User: A phenylalanine in a loop near the target's C-terminus seems to be the centre of this site, with binder side chains gathered round it. The target is a YbgC/FadM family acyl-CoA thioesterase from an Omnitrophica bacterium, and the binder is a nanobody.
Target sequence: MSTFTHKRRVYYHDTDCGGVVYYANYLKFFEEARTEHLRSKGIDLNKLADNSGILFAVVSAEVDYKSPARYGEEIDVLSKIIKINPASILFYNEALRDGKALVKCKTKLVSIDLKFKPVAIPQETSNLLGKL
Starting nanobody: EVQLVESGGGLVQPGGSLRLSCAASGGTSGIALMGWFRQAPGKEREFVAAIMVNSGRTAYADSVKGRFTISADNSKNTAYLQMNSLKPEDTAVYYCAKLDTASFADWGQGTLVTVSS

Structure prediction before any mutation:
Amino acid sequence: MSTFTHKRRVYYHDTDCGGVVYYANYLKFFEEARTEHLRSKGIDLNKLADNSGILFAVVSAEVDYKSPARYGEEIDVLSKIIKINPASILFYNEALRDGKALVKCKTKLVSIDLKFKPVAIPQETSNLLGKL
Amino acid sequence: EVQLVESGGGLVQPGGSLRLSCAASGGTSGIALMGWFRQAPGKEREFVAAIMVNSGRTAYADSVKGRFTISADNSKNTAYLQMNSLKPEDTAVYYCAKLDTASFADWGQGTLVTVSS
């Protein structure tokens, strides 16, 4: 099981008129954390796309909103790989403030080729995903 | 939420040209695959063309190679399908699709292309 934490501050462009993070923007925070998580394992998503014509696409997400983050707050964004299948990855993501859960999310990503078809994750990438 | 709006469909004679546009709103500015599918009456939806927006890497169905060209403008979050040398068998509703790393795939509402004398 691989776990990664990405720190970020909330800015005005993240928030609605009430000064809280707009609910859909948490998915962007989780994507940022997943991207850095994969990068920390040696997986560059641009190189995967350029060299193999493959991207990981979101096919489902389950989100549980507990409490809002607000402008100016620093939050921790957790990224955890729960399961690796031949053509998919299940991620758990969480936004936290001072260790307290704000938003929880499970996201399923599928390896997709240029014709919008699921394809196996390349072996080199699968090997990197499996390293602790 | 990603929203996709197709435009540019219409009636055209065989041998003519049309340019379809697909404007996407929402989603991320990261790695994205944008593409076109089409569905003729009584047929299943079939792949037409796609572009990996960052790299410019493309794929085409065999039936449209050399006649259709897909392109993208990242600054406008828009994909274009230039359709040349149109044939009656190209008649269909054309749907845009987008996949990316942050948000759900979605389909547009479709734009009708009719190629007829």
Which residue is it, and what surrounds it?

Reply: It is the target's Phe116. In the starting model, the binder's Leu33, Phe37, Phe47, Ala97 and Leu99 all rest against it. Around it lie a target helix (Leu45 to Ser52), a strand (Leu55 to Ala61) and the loop residues Leu114 and Lys115. The binder's Ile31 and Met52 reach the helix, and its Phe104 meets Val58 and Ala61 on the strand. Structures and outcomes here are all computed from modelled interfaces, not measured. Each candidate is compared with the template, the best design so far.

User: Start with CDR3. Leu99 of the binder touches the target's Leu55, Ala57, Ile112 and Phe116. Does leucine 99 to phenylalanine confer improved recognition of the target?

Reply: No, recognition is predicted to worsen, so the template stays as it is. Phe99 still meets Ala57, Ile112 and Phe116 but loses Leu55. The binder's Ser55 gains a hydrogen bond to Asp50, while Ala59 loses Lys115. A likely reason is size: the ring may be too bulky for this spot.

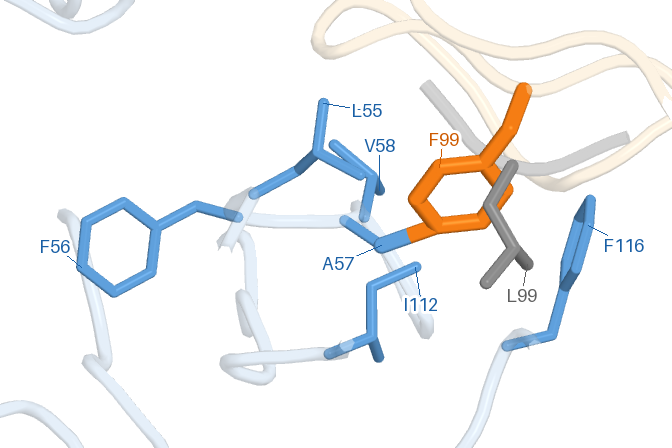
Leucine 99 to phenylalanine (old side chain gray, new one orange), with target residues including Leu55, Ala57, Ile112 and Phe116 in blue. Throughout, dashed lines are the polar contacts of just the one model drawn; the text follows the consensus of the predictions, so the two can differ.

User: Next, the binder's Phe104, also in CDR3, which lies on the target's Val58 and Ala61. Is phenylalanine 104 to proline harmful or helpful to the complex with the target?

Reply: Helpful, by prediction, and Pro104 joins the template. It contacts Val58 and Ser60, giving up Ala61. Elsewhere, the binder's Arg57 side chain now bonds to the backbone of Ala49, and Ala105 pairs backbone to backbone with Val58, though Ile31 loses Asn46 and Met52 loses Leu55. Proline is compact and rigid, which may help hold the loop against the strand.

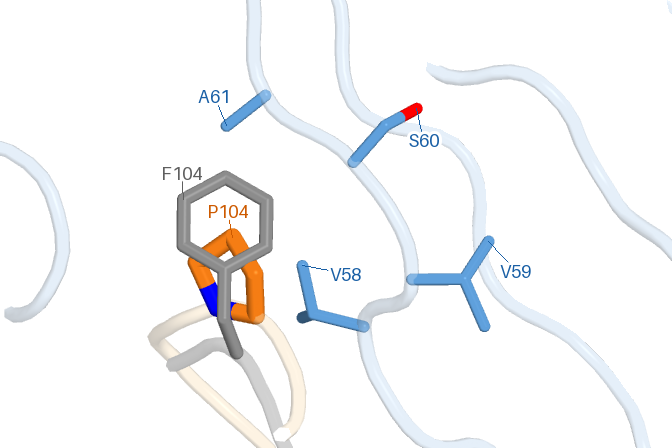
Phenylalanine 104 to proline, beside the target's Val58, Val59, Ser60 and Ala61.

User: With Pro104 in place, Ala102 of the binder sits against the target's Glu31. Alanine 102 to serine: keep or toss, binding-wise?

Reply: Either; predicted binding is unaffected, and the template is unchanged. Ser102 still touches Glu31. Ile31 gains Leu45, Asn46 and Leu55, while Arg57 loses its bond to Ala49, Leu99 loses Leu55, and Ala105 loses its pairing with Val58. A hydroxyl is a small change, and the gains and losses may roughly cancel.

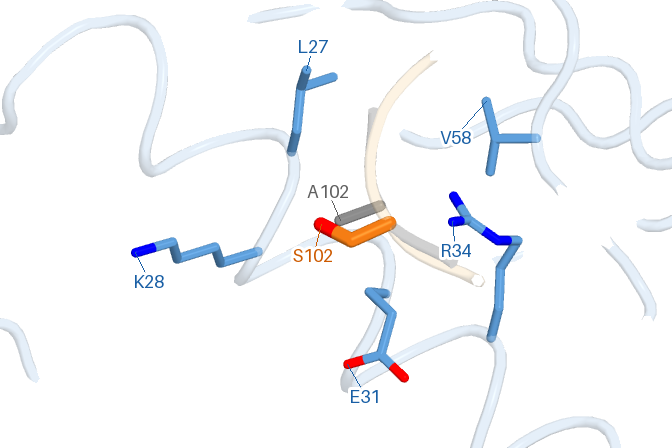
Alanine 102 to serine, with the target's Leu27, Lys28, Glu31, Arg34 and Val58.

User: Beside it, the binder's Thr101 touches the target's Glu31, and its backbone hydrogen-bonds to Arg34. For the threonine 101 to aspartate variant, what is the direction of any change in binding?

Reply: Sharply downward: binding is predicted to deteriorate by a large margin, and the template stands. The modelling settles on no reliable arrangement for this candidate, so there are no new contacts to read. The likely problem is charge, since an acidic side chain would arrive next to the acidic Glu31.

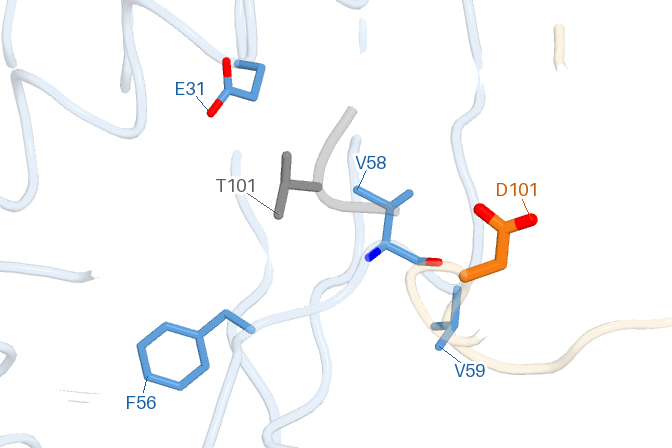
Threonine 101 to aspartate, laid onto the earlier design's pose, near the target's Glu31, Phe56, Val58 and Val59.

User: At the same threonine, with the same contacts to Glu31 and Arg34, does threonine 101 to proline hurt the binder's binding?

Reply: No, predicted binding is essentially unchanged, and the template keeps Thr101. Pro101 retains both the Glu31 contact and the backbone bond to Arg34. Ala102 gains Leu27, but Ala59 loses Lys115, Asp100 loses its backbone pairing with Val58, and Pro104 loses Ser60. Proline brings no charge, which may be why it is tolerated where aspartate is not.

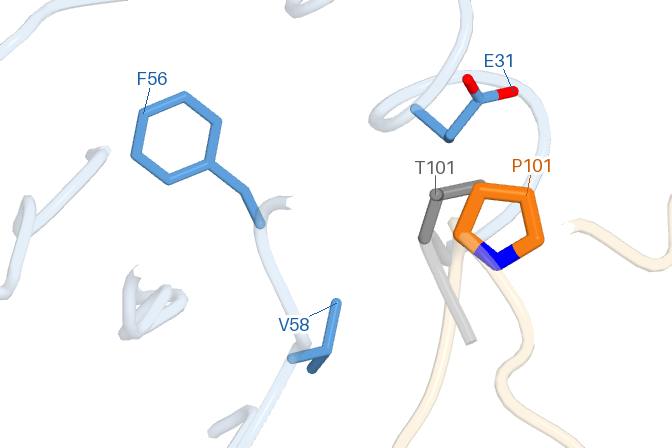
Threonine 101 to proline, with the target's Glu31, Phe56 and Val58.

User: Over to CDR2. The binder's Arg57 uses its side chain to bond to the backbone of the target's Ala49 and Asp50, and it also lies on Leu114. Does arginine 57 to histidine confer improved recognition?

Reply: No; recognition is predicted to be unaffected, so the substitution is not carried forward. His57 makes only light contact with Ala49, Asp50 and Leu114. Histidine is shorter than arginine, which probably explains the thinner contact, yet the prediction puts little price on the loss.

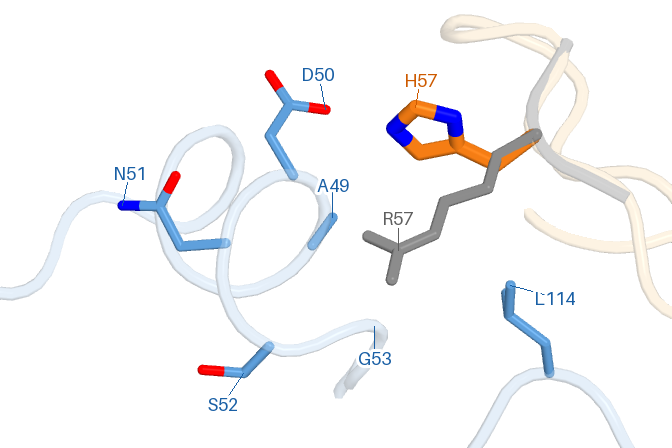
Arginine 57 to histidine, facing the target's Ala49, Asp50, Asn51, Ser52, Gly53 and Leu114.

User: Ser103 of the binder, in CDR3, has only slight contact with the target's Leu27 and Val58. Is serine 103 to leucine harmful or helpful?

Reply: Neither; it is predicted to be roughly neutral, and the template remains. Leu103 settles firmly against Leu27, while the neighbouring Pro104 loses Ser60. The larger greasy side chain finds a greasy partner, but that gain may be offset next door.

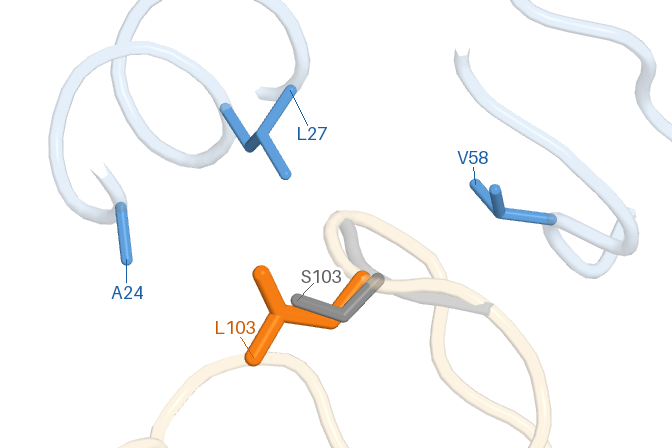
Serine 103 to leucine, with the target's Ala24, Leu27 and Val58.

User: Back to the binder's Leu99, still touching Leu55, Ala57, Ile112 and Phe116 of the target. Leucine 99 to aspartate: keep or toss?

Reply: Toss; binding is predicted to worsen greatly, and the template is untouched. No dependable bound arrangement emerges, so new contacts can't be described. The likely reason is that a charged side chain is poorly suited to such nonpolar surroundings.

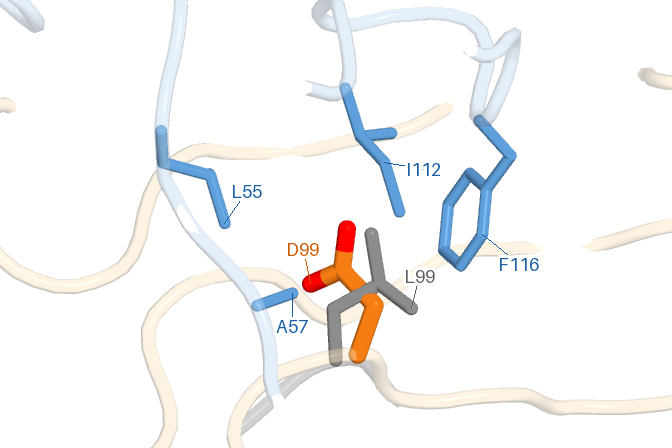
Leucine 99 to aspartate, laid onto the earlier design's pose, amid the target's Leu55, Ala57, Ile112 and Phe116.

User: Thr101 again, with its side chain on the target's Glu31 and its backbone bonded to Arg34. Which way does binding move for threonine 101 to isoleucine?

Reply: Downward, and far: a large loss is predicted, so Thr101 stays in the template. Yet Ile101 keeps both direct contacts. What disappears is Arg57's bond to Ala49, Asp100's pairing with Val58 and Pro104's contact with Ser60. Similar losses accompany neutral candidates, so the contacts don't explain the size of this drop.

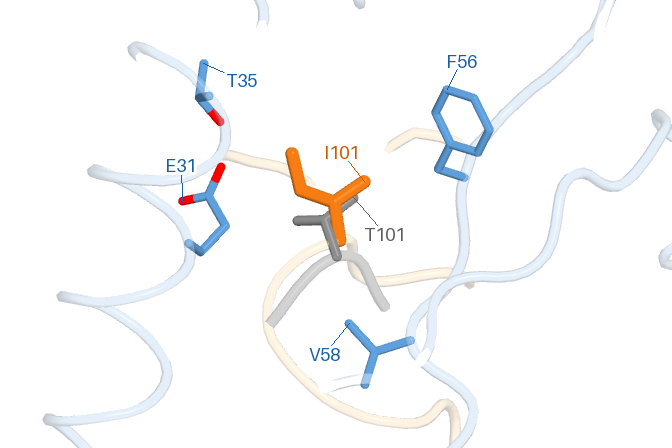
Threonine 101 to isoleucine, with the target's Glu31, Thr35, Phe56 and Val58.

User: What about a long, charged side chain at Ser103, which only grazes the target's Leu27 and Val58? Does serine 103 to arginine hurt the binder's binding?

Reply: No, binding is predicted to be essentially unchanged, and the template stays put. Arg103 grazes Ala24, Leu27 and Val58, and Leu99 loses Leu55. This position probably sits at the margin of the contact, where a bigger side chain costs little and earns little.

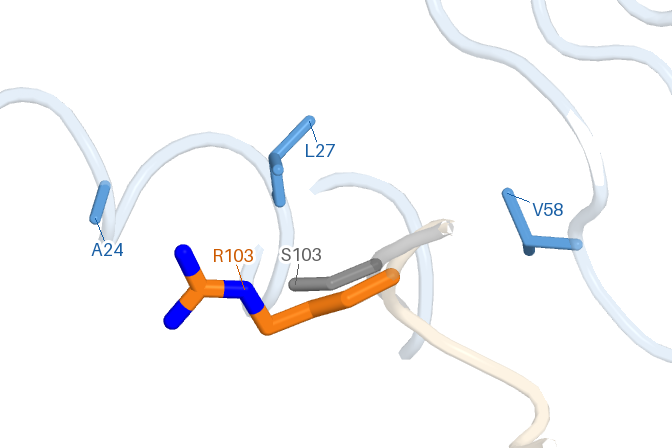
Serine 103 to arginine, near the target's Ala24, Leu27 and Val58.

User: In CDR2, the binder's Ser55 lightly touches the target's Asp50. Does serine 55 to glycine confer improved recognition?

Reply: No; predicted recognition is unaffected, and the template is kept. Gly55 has no lasting contact with the target. Pro104 gains Val59, while Leu99 loses Phe116 and Ala105 loses its pairing with Val58. Since the serine offered little contact, removing its side chain plausibly costs little.

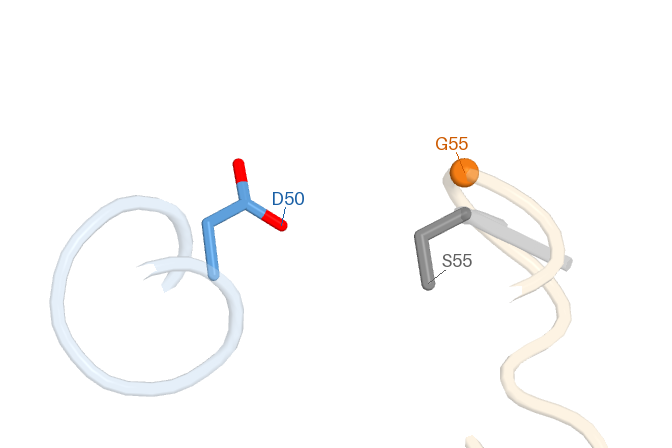
Serine 55 to glycine, beside the target's Asp50.

User: Lys98 of the binder comes just before Leu99 and scarcely reaches the target's Phe116. Is lysine 98 to proline harmful or helpful?

Reply: Harmful, and severely so by prediction; the template does not change. The model finds no trustworthy placement for this candidate. So slight a contact can hardly account for the damage. More likely, proline's rigidity disturbs the shape of the loop.

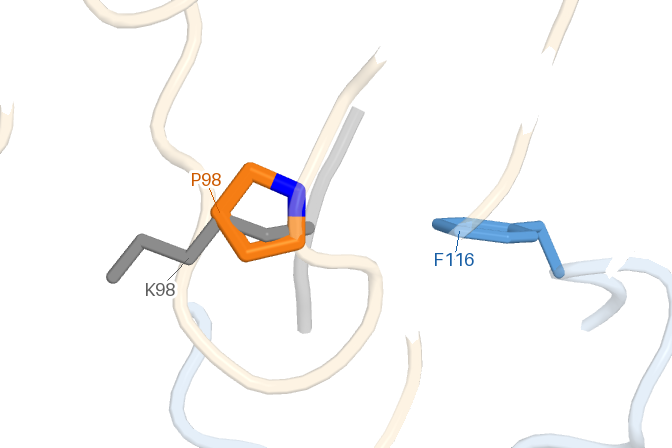
Lysine 98 to proline, laid onto the earlier design's pose, near the target's Phe116.

User: Arg57 once more, with its side-chain bonds to the backbone of the target's Ala49 and Asp50 and its contact with Leu114. Arginine 57 to glutamine: keep or toss?

Reply: Either; binding is predicted to be unaffected, and the template retains arginine. Gln57 only brushes Ala49, Asp50 and Leu114. Like histidine, it is shorter than arginine and still polar, which may be enough here.

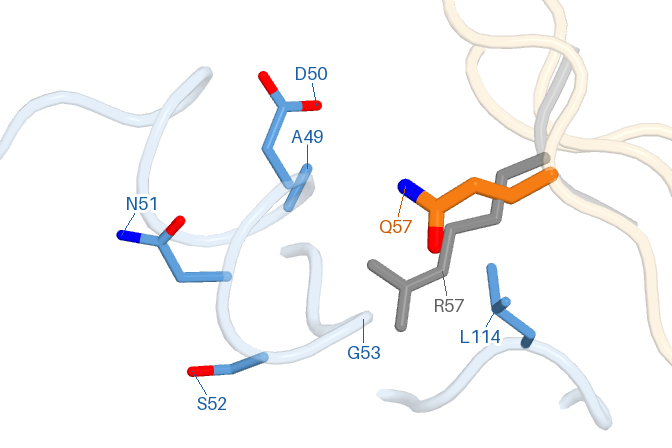
Arginine 57 to glutamine, facing the target's Ala49, Asp50, Asn51, Ser52, Gly53 and Leu114.

User: And Ser103, with its faint contacts to the target's Leu27 and Val58? What direction does serine 103 to methionine take?

Reply: No directional change is predicted, and the template stands. Met103 lies against Leu27, as leucine did, while Leu99 loses Leu55. One more greasy contact at the margin seems to add little overall.

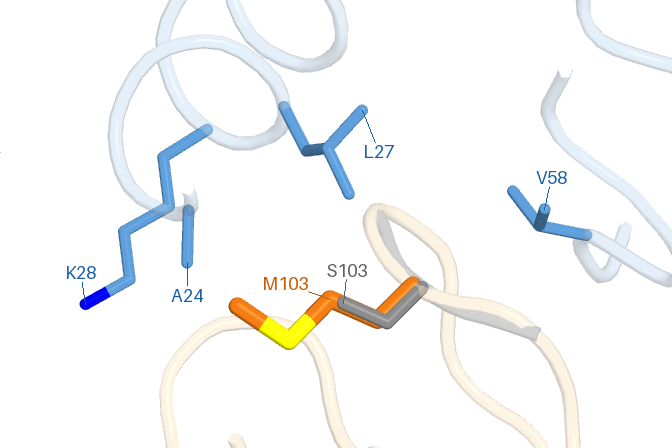
Serine 103 to methionine, with the target's Ala24, Leu27, Lys28 and Val58.

User: Now the template's Pro104, which rests on the target's Val58 and Ser60. Does proline 104 to methionine hurt the binder's binding?

Reply: Yes, it is predicted to hurt binding, so Pro104 remains. Met104 actually touches more of the strand, reaching Val58, Val59 and Ser60, but Asp100 and Ala105 both lose their backbone pairings with Val58. A flexible side chain may hold the loop less firmly than proline does.

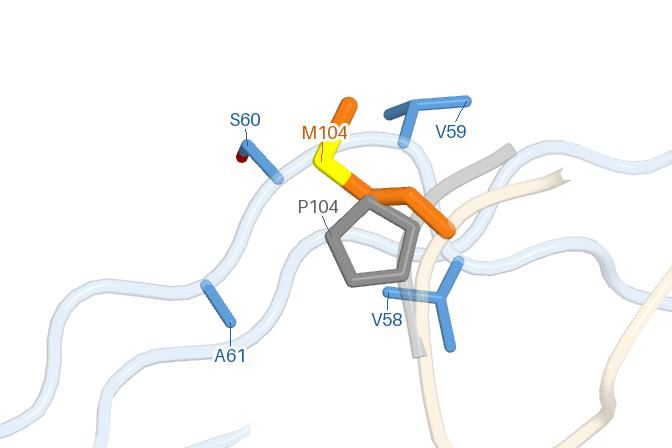
Proline 104 to methionine, along the target's Val58, Val59, Ser60 and Ala61.

User: In CDR1, the binder's Ala32 sits on the target's Leu55. Does alanine 32 to asparagine confer improved recognition?

Reply: No; recognition is predicted to be unaffected, and the template is unchanged. Asn32 keeps no steady contact with the target. Its neighbour Ile31 gains Leu45 and Leu55, and Pro104 gains Val59, while Leu99 loses Ile112 and Phe116 and Ala105 loses its pairing with Val58. A polar side chain suits Leu55 poorly, but Ile31 may make up the difference.

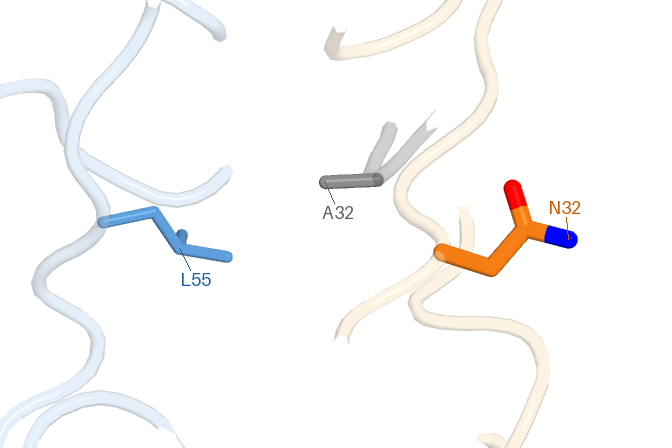
Alanine 32 to asparagine, near the target's Leu55.

User: Return to the binder's Leu99, which contacts Leu55, Ala57, Ile112 and Phe116 of the target. Is leucine 99 to alanine harmful or helpful?

Reply: Helpful, by prediction, and Ala99 joins Pro104 in the template. Ala99 touches only Phe116, and Ala105 loses its pairing with Val58, but Ile31 gains Leu45, Asn46 and Ala49. The smaller side chain may relieve crowding and let the binder settle closer to the helix.

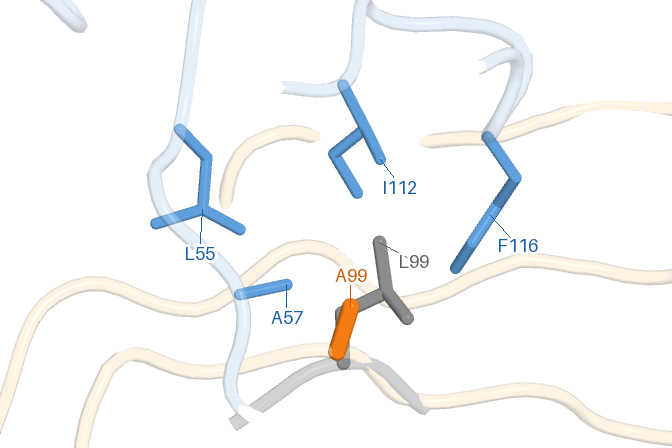
Leucine 99 to alanine, with the target's Leu55, Ala57, Ile112 and Phe116.

User: With both substitutions in place, Gly35 of the binder, in CDR1, comes only marginally near the target's Phe116. Glycine 35 to serine: keep or toss?

Reply: Toss; binding is predicted to worsen by a wide margin, and Gly35 stays. Ser35 does press on Phe116, and Arg57 gains Gly53. However, Ile31 loses Ala49, Ala50 loses Phe116 and Thr101 loses Leu55. Even a small side chain may be too much in this tight spot.

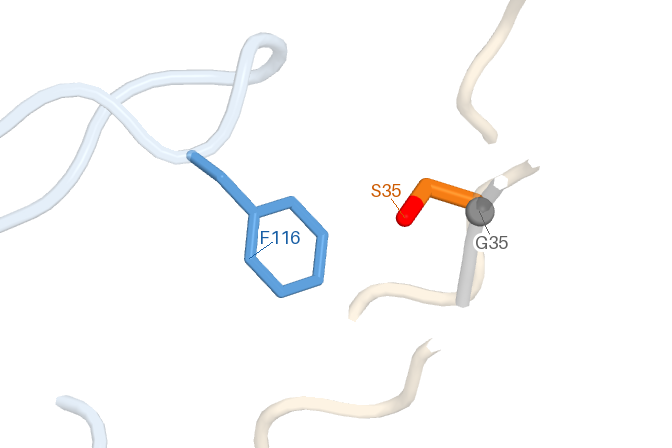
Glycine 35 to serine, beside the target's Phe116.

User: So which design is the best overall, and how does it sit on the target?

Reply: It is the template carrying proline 104 and alanine 99, predicted to bind far better than the starting design.
Best design: EVQLVESGGGLVQPGGSLRLSCAASGGTSGIALMGWFRQAPGKEREFVAAIMVNSGRTAYADSVKGRFTISADNSKNTAYLQMNSLKPEDTAVYYCAKADTASPADWGQGTLVTVSS
In its confidently modelled interface, the binder's Leu33, Phe37, Phe47, Ala50, Ala97 and Ala99 surround the target's Phe116. Ile31 covers Leu45, Asn46, Ala49 and Leu55. Pro104 lies along Val58, Val59 and Ser60, and Asp100 pairs with Val58 through the backbone. Thr101 hydrogen-bonds to Glu31 and, through its backbone, to Arg34.

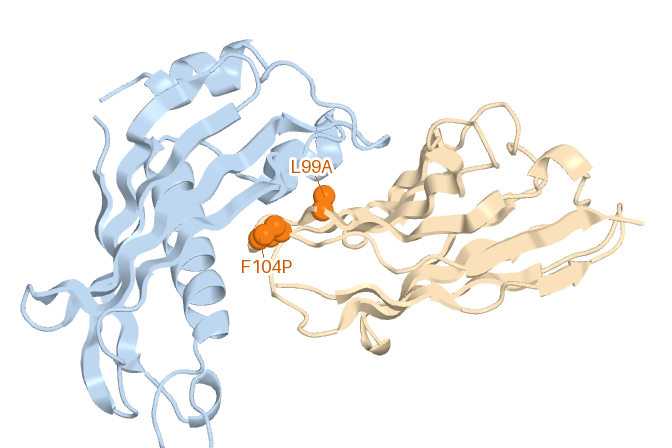
The whole final complex, with the target in pale blue, the binder in pale orange, and the side chains that differ from the start shown as orange spheres.

User: What, then, does this target want from a binder?

Reply: The predictions favor a nonpolar surface around the target's Phe116, with close attention to size. At binder position 99, small alanine is preferred to leucine, phenylalanine does worse than leucine, and charged aspartate does far worse. Position 35 favors glycine over serine. Leu33, Phe37 and Phe47 supply greasy bulk, and Ile31 and Met52 cover the helix side, but none of these was varied, so their importance is inferred from contacts alone.

Against the strand, position 104 favors proline over both phenylalanine and methionine. That preference is local: at position 98, proline is predicted to be very damaging. Position 101, near Glu31, accepts threonine or proline but not aspartate or isoleucine, and the isoleucine result remains unexplained.

Positions 32, 55, 57, 102 and 103 look forgiving to the substitutions tried, though all were judged before alanine 99 arrived. The broader lesson is that more contact is not always better: alanine 99 touches less than leucine and is predicted to do better, while methionine 104 touches more than proline and is predicted to do worse.